# Substitutions in a minibinder against PTS fructose transporter subunit IIA

The surface covered by the binder combines helices, a strand and several loops, with hydrophobic side chains among charged and polar ones. It belongs to PTS fructose transporter subunit IIA from Atopobiaceae, and an 80-residue minibinder lies against it, mainly through its strands.

Target sequence: MLFTRGNILGTIDVKTQEEVFERLAERAVSLGLAHDAQAIVRDYKEREEEASTGFGGGIAIPHSKTDDVSEPTVLFARLSQPVEWNSIDGKPVQTVISILVPSGANSEHLRLLSSLSRKLVHPEFVEILNKGTDDEVFEAIDGVLSGNAS

Starting binder: QLFLKKIKRVYAMIERDEKNILIIVKVEYEDGEQDVEIVQIPISEFKGEEQEIPVKIDDERTVEVIVDLNKRAQNVKIKV

Folding the sequences together gives this model.
Amino acid sequence: MLFTRGNILGTIDVKTQEEVFERLAERAVSLGLAHDAQAIVRDYKEREEEASTGFGGGIAIPHSKTDDVSEPTVLFARLSQPVEWNSIDGKPVQTVISILVPSGANSEHLRLLSSLSRKLVHPEFVEILNKGTDDEVFEAIDGVLSGNAS
Amino acid sequence: QLFLKKIKRVYAMIERDEKNILIIVKVEYEDGEQDVEIVQIPISEFKGEEQEIPVKIDDERTVEVIVDLNKRAQNVKIKV
């Protein structure tokens, strides 16, 4: 999996969950990982309909296993204002880590979700995601992607 | 006597591929601490459409996650 600074969207100014999906999808297209942004938005919405991807504590992990992307990718964004996500703890979301994986990469899908979930209960990791520089966020996420899960 | 941290909230996220079910249980405690327990189970071990899967969250307590192969949304029960 290739992970670069381009996978980090920075802080985005959106008001709704669908707008978050649109910005993530547009970035996936601009990175050359997809060619149909609306298909990606639909993929996110379909997965979200099964159960909320709001992990709690203001963090969401929207994800999809879909052939609308050509290879596994992780995207990161902060939100300039809280966005409703139907999270289990009732809190809106301000930080988004997204996983998109082609259907043929099933083991990668489960591995990424496992590794990310283990890190997301560590306050020091969450602090980096919420307040760190883009370089700090990059290093933290790259550590998850390299299989250095704790 | 039990010095177990009081549980505020438990939820589960269930994902799968063609071979395995991944169950991620997040536990939030009343003191603000959080923990996650993750279990991966082969689909071949399911003996019907719905099954309770125990996930041990500490030495004394087990959360039962109800997995239905026809549904994505799951119920979670707490047992000690």

All structures and changes in binding here are computed, not measured in a laboratory. Each mutant is built on the best design so far and compared with it. Residues belong to the binder unless identified as the target's.

## N20Q

With N20Q, the complex is predicted to form about as readily. Both amides, in strand 2, only graze target L110, so the longer side chain adds little. N20 stays.

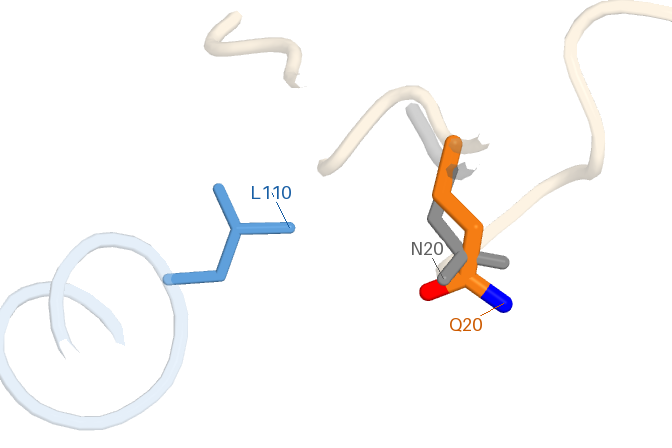
N20Q beside target L110, with the old side chain gray, the new one orange and target residues blue. Throughout, dashed lines are the polar contacts of just the one model drawn; only those that persist from model to model count as bonds in the text.

## E18D

The E18D variant looks, in the model, like neither a better nor a worse binder. The shorter acid in this loop keeps the hydrogen bond to target N106 but loses the packing against it, which apparently matters little. E18 stays.

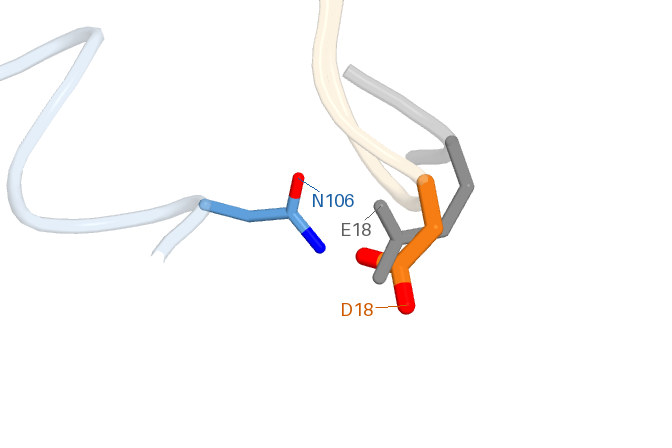
E18D with target N106.

## I24T

Predicted affinity after I24T stands below that of the best design so far. I24, in strand 2, rests against the target's helical L113 and S117, whereas threonine only brushes S117. A smaller, more polar side chain probably covers this patch less well. I24 is retained.

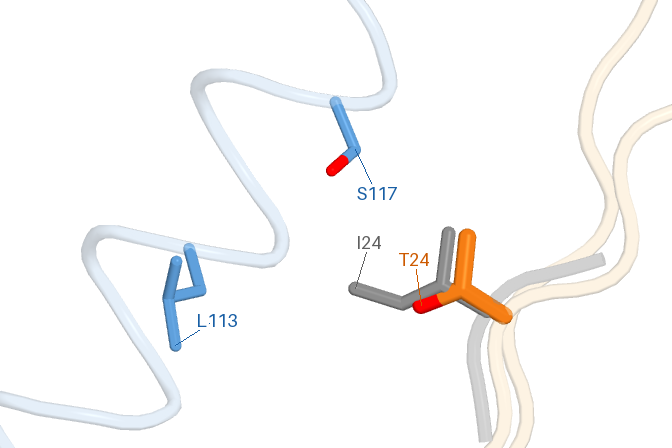
I24T with target L113 and S117.

## R72A

After R72A, the binder is expected to show roughly unchanged affinity. The loop arginine lies against target E50, and alanine touches both E50 and target A51. The positive charge seems dispensable, but the substitution is not adopted.

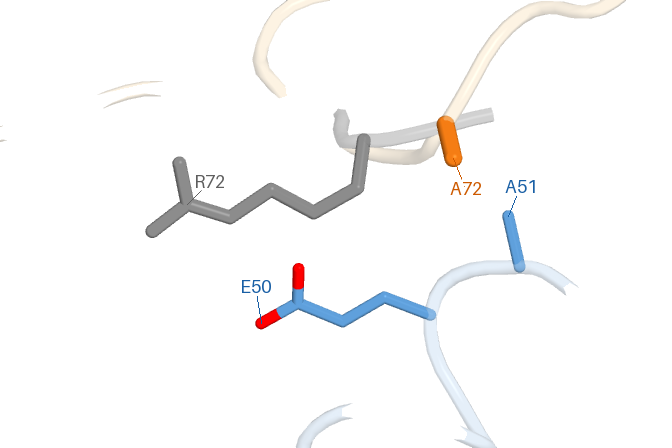
R72A with target E50 and A51.

## Y11K/I24G/D35N

With Y11K/I24G/D35N, the modelled complex seems far more loosely bound. K11 in strand 1 still meets target I88, and position 35 in strand 3 still skims target V121. Glycine, however, gives up the contacts of I24 with target L113 and S117. This is a plausible cause, given I24T, although glycine may also destabilize the strand and the other substitutions may contribute. None is kept.

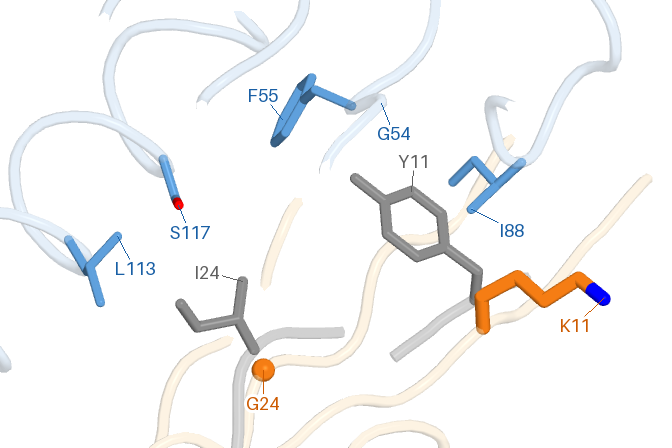
Y11K and I24G with target G54, F55, I88, L113 and S117.

## Y11A/E15Y/K26Q

If Y11A/E15Y/K26Q is made, the binder is predicted to bind worse. E15, in strand 1, has a salt bridge to target R47 and a hydrogen bond to target H63. Tyrosine lies against both but makes neither bond. A11 still touches target I88, and Q26 in strand 2 preserves the hydrogen bond to the backbone of target F55. Position 15 changes most, but its share of the loss is unknown. The starting design stands.

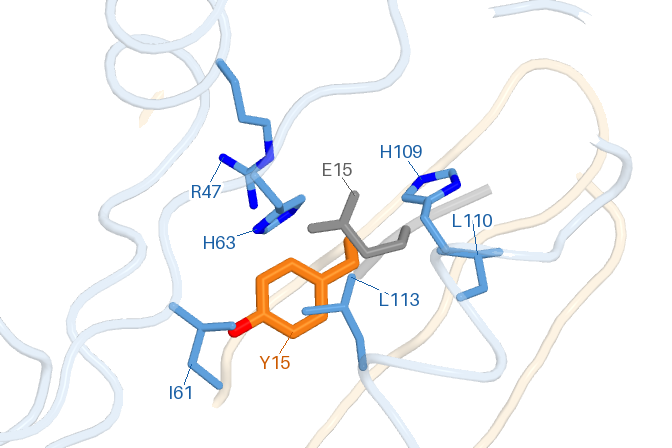
E15Y with target R47, I61, H63, H109, L110 and L113.

## E15A

With E15A, the complex is predicted to form more readily. Alanine also gives up the bonds to target R47 and H63, leaving only light contact. Meanwhile, the backbones of I14 and R16 gain hydrogen bonds to target R47 and H109 respectively, and D17 forms a salt bridge with target K65. The small side chain may let this stretch settle differently, in a way tyrosine does not. E15A becomes the best design so far.

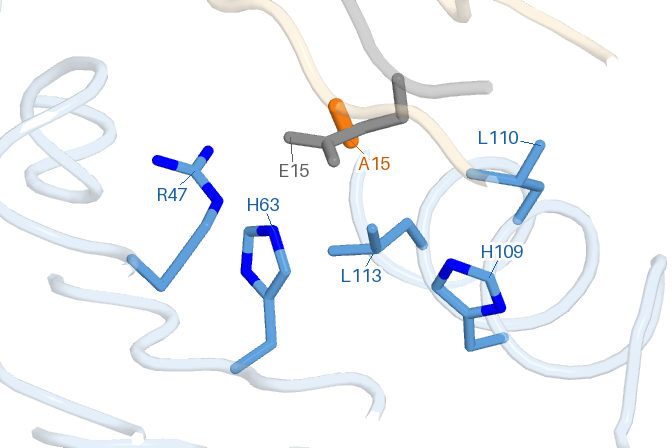
E15A with target R47, H63, H109, L110 and L113.

## E52I

The E52I variant is modelled as about as good a binder as the best design so far. Neither side chain at this strand 4 position makes lasting contact with the target, which fits the outcome. E52 stays.

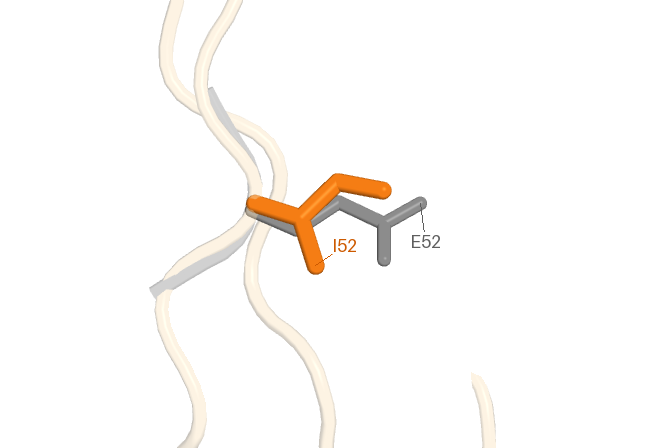
E52I, with no target residue close enough to be drawn.

## E18M/K26R/D35E

Computed affinity after E18M/K26R/D35E falls below that of the best design so far. E18 now pairs with target K65, and neutral methionine loses that salt bridge. The bridge from D17 to the same lysine also disappears. R26 keeps its hold on target F55 and gains a salt bridge to target D89, while E35 remains marginal. Leaving the target's K65 unpaired may outweigh the new bridge. The substitutions are dropped.

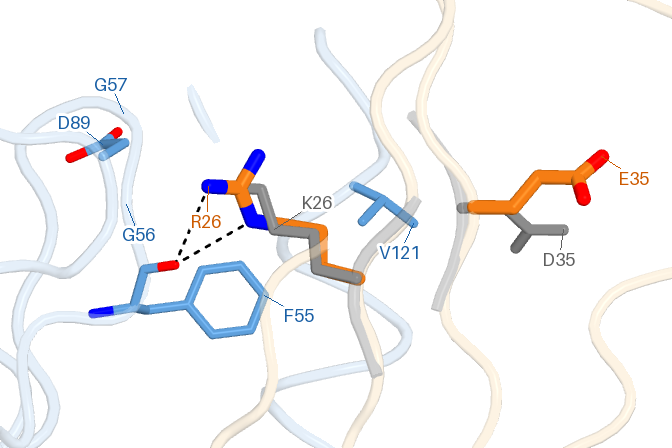
K26R and D35E with target F55, G56, G57, D89 and V121.

## Y11V/A15E/K77E

After Y11V/A15E/K77E, the binder shows a predicted gain in affinity. The restored E15 regains its bonds to target R47 and H63, while the backbone bonds from I14 and R16 vanish. V11 keeps contact with target I88 but leaves target D89, which R9 now meets. In strand 6, E77 lightly touches target I88, and N75 gains a hydrogen bond to the backbone of target S52.

Since E15 was present at the start, the advance over that design comes from Y11V, K77E or both. This mutant becomes the best design so far.

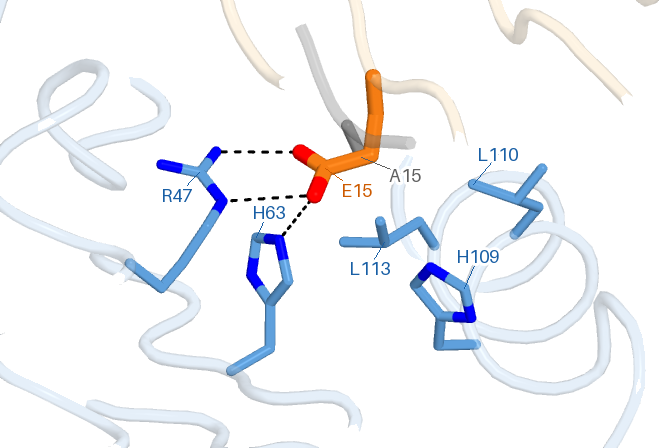
A15E with target R47, H63, H109, L110 and L113.

## Q34E/Q74F/E77K

With Q34E/Q74F/E77K, the predicted complex seems much more loosely bound. E34 in strand 3 touches target V121 as glutamine did. In strand 6, F74 and K77 lose faint contacts with target A51 and I88 respectively, and N75 loses its bond to target S52. Disturbance of this strand may matter, though these small changes do not readily explain so large a drop. None is kept.

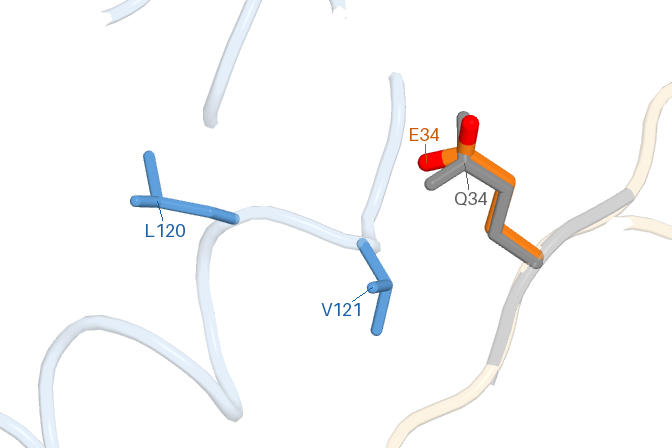
Q34E with target L120 and V121.

## D17E/A73V/E77F

If D17E/A73V/E77F is made, the binder is expected to bind far worse. The loop residue D17 forms a salt bridge with target K65 and a hydrogen bond with target S107, and lies against target H109 and L110. Glutamate retains only the L110 contact, suggesting that length matters as well as charge. V73 and F77 also lose light contacts from strand 6, so D17E cannot take all the blame. The mutant is set aside.

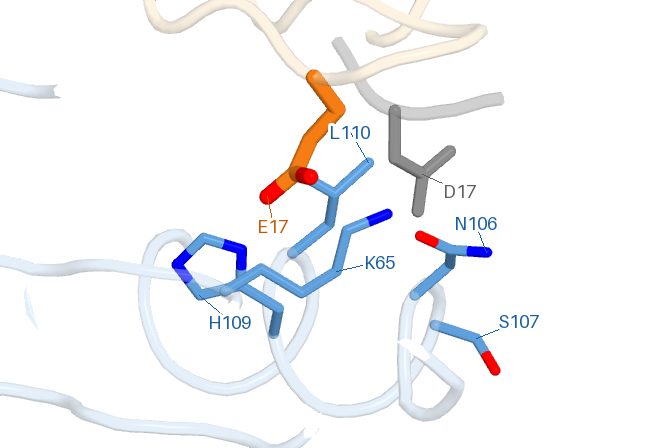
D17E with target K65, N106, S107, H109 and L110.

## E18I/I38V/R72T

With E18I/I38V/R72T, the complex is predicted to form less readily. I18 cannot make the salt bridge to target K65, and nearby N20 loses a hydrogen bond to target S107. V38 in strand 3 still meets target S114 and R118, while T72 gains a hydrogen bond to target E50. Disruption around position 18 is one possible cause. None is carried forward.

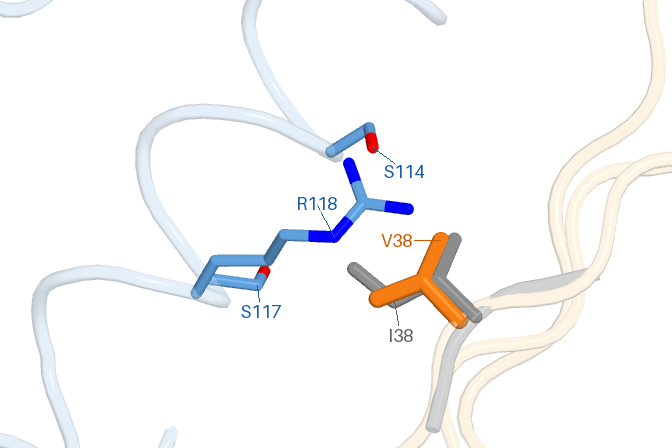
I38V with target S114, S117 and R118.

## E18Y

The E18Y variant looks, by prediction, like neither a better nor a worse binder. Tyrosine trades the salt bridge with target K65 for packing and a hydrogen bond with target N106. That bridge therefore seems replaceable, perhaps by a polar contact that methionine and isoleucine cannot supply. E18 stays.

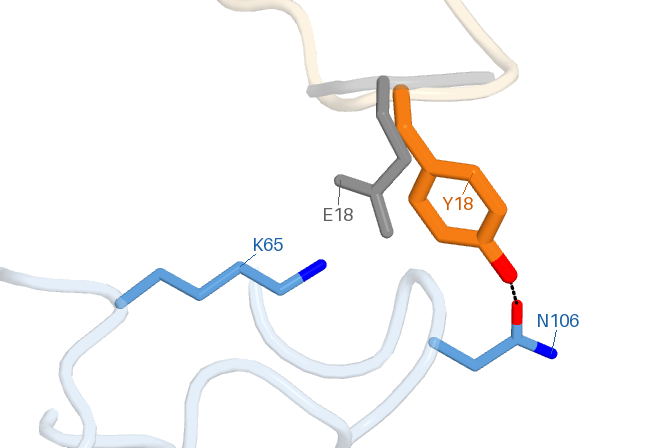
E18Y with target K65 and N106.

## V36T/Q40N/N75S

Modelled affinity after V36T/Q40N/N75S stands far below that of the best design so far. V36 in strand 3 lies against target R118 and V121, while the similarly shaped but polar threonine keeps only V121. N40 loses a slight contact with target L110, and S75 lacks the hydrogen bond to target S52. Weaker packing and the missing bond may both count. The mutant is dropped.

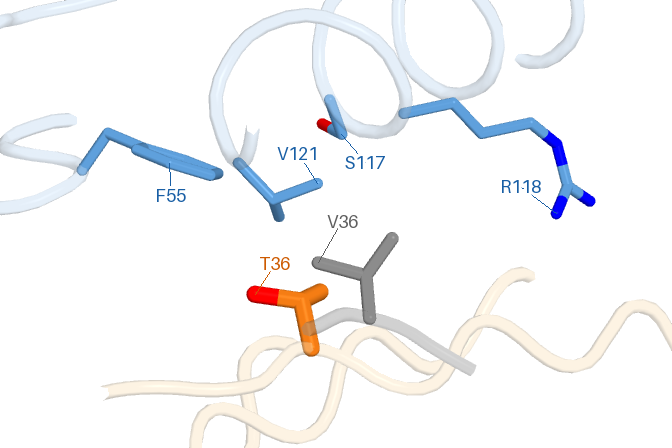
V36T with target F55, S117, R118 and V121.

## K71T

After K71T, predicted affinity is on a par with that of the best design so far. Either loop residue only grazes target E50, and a new bond from the backbone of A73 to that glutamate brings no clear benefit. K71 stays.

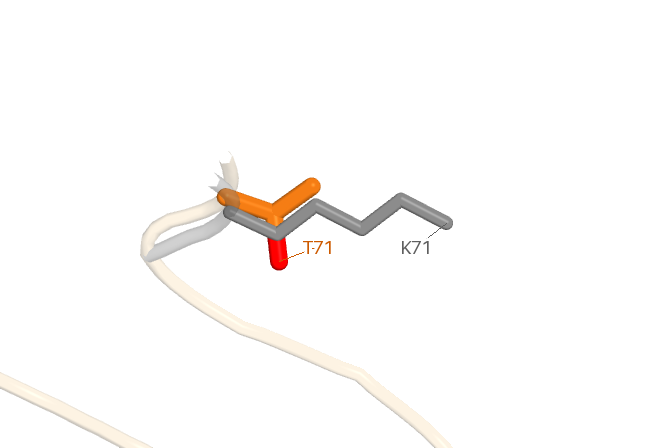
K71T, with no target residue close enough to be drawn.

## L22Y/V36T/A73N

With L22Y/V36T/A73N, the computed complex seems far more loosely bound. The binder cannot be placed reliably, so its new contacts are unknown. Beforehand, L22 in strand 2 rests on target L110, V36 meets target R118 and V121, and A73 skims target R47, E50 and A51. Adding bulk or polarity at these sites may spoil the fit, but no single cause can be identified. None is kept.

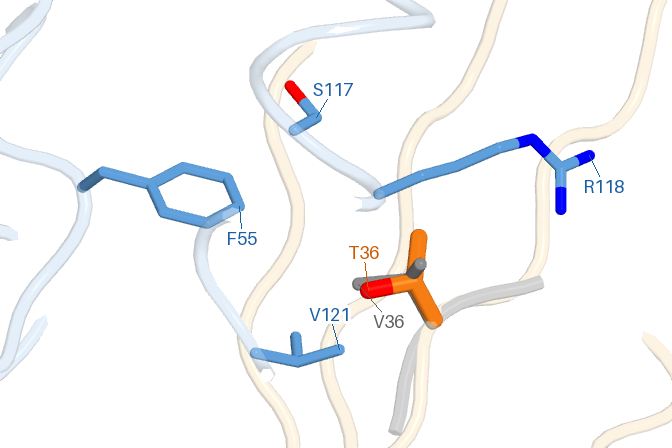
V36T with target F55, S117, R118 and V121.

## The resulting design

The best design overall comes from Y11V/A15E/K77E and differs from the start only by Y11V/K77E. It is predicted to bind far better than the start, with a confidently modelled interface.

Final binder: QLFLKKIKRVVAMIERDEKNILIIVKVEYEDGEQDVEIVQIPISEFKGEEQEIPVKIDDERTVEVIVDLNKRAQNVEIKV

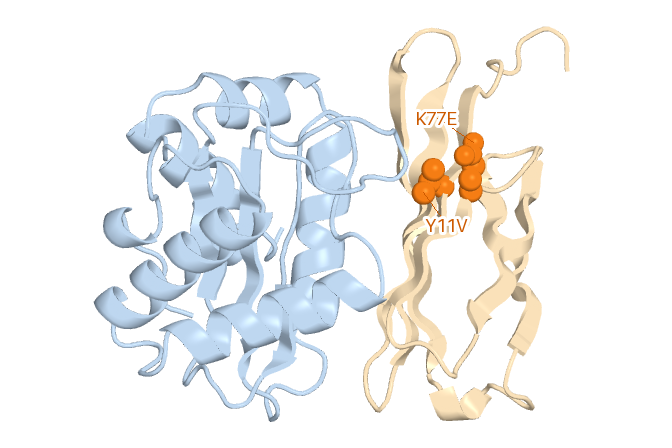
The final complex, with the target pale blue, the binder pale orange and side chains that differ from the start as orange spheres.

## What this target wants

The predictions favor hydrophobic side chains at L22, I24, V36 and I38, facing the target's helical surface from L110 to V121. Only I24 is tested alone, and threonine there is unfavorable.

Around this patch, they favor a short acid at 17 for target K65 and S107, a polar partner at 18 for target K65 or N106, and N75 for the backbone of target S52. K26 holds the backbone of target F55 in the final model. E15 pairs with target R47 and H63, although alanine does better in the starting background. V11 and E77 are favored together near target I88.

The changes to avoid are shrinking I24 and, on the weaker evidence of combined substitutions, lengthening D17, placing a purely hydrophobic residue at 18, making V36 polar or disturbing strand 6. The substitutions tried alone at 20, 52, 71 and 72 make little predicted difference.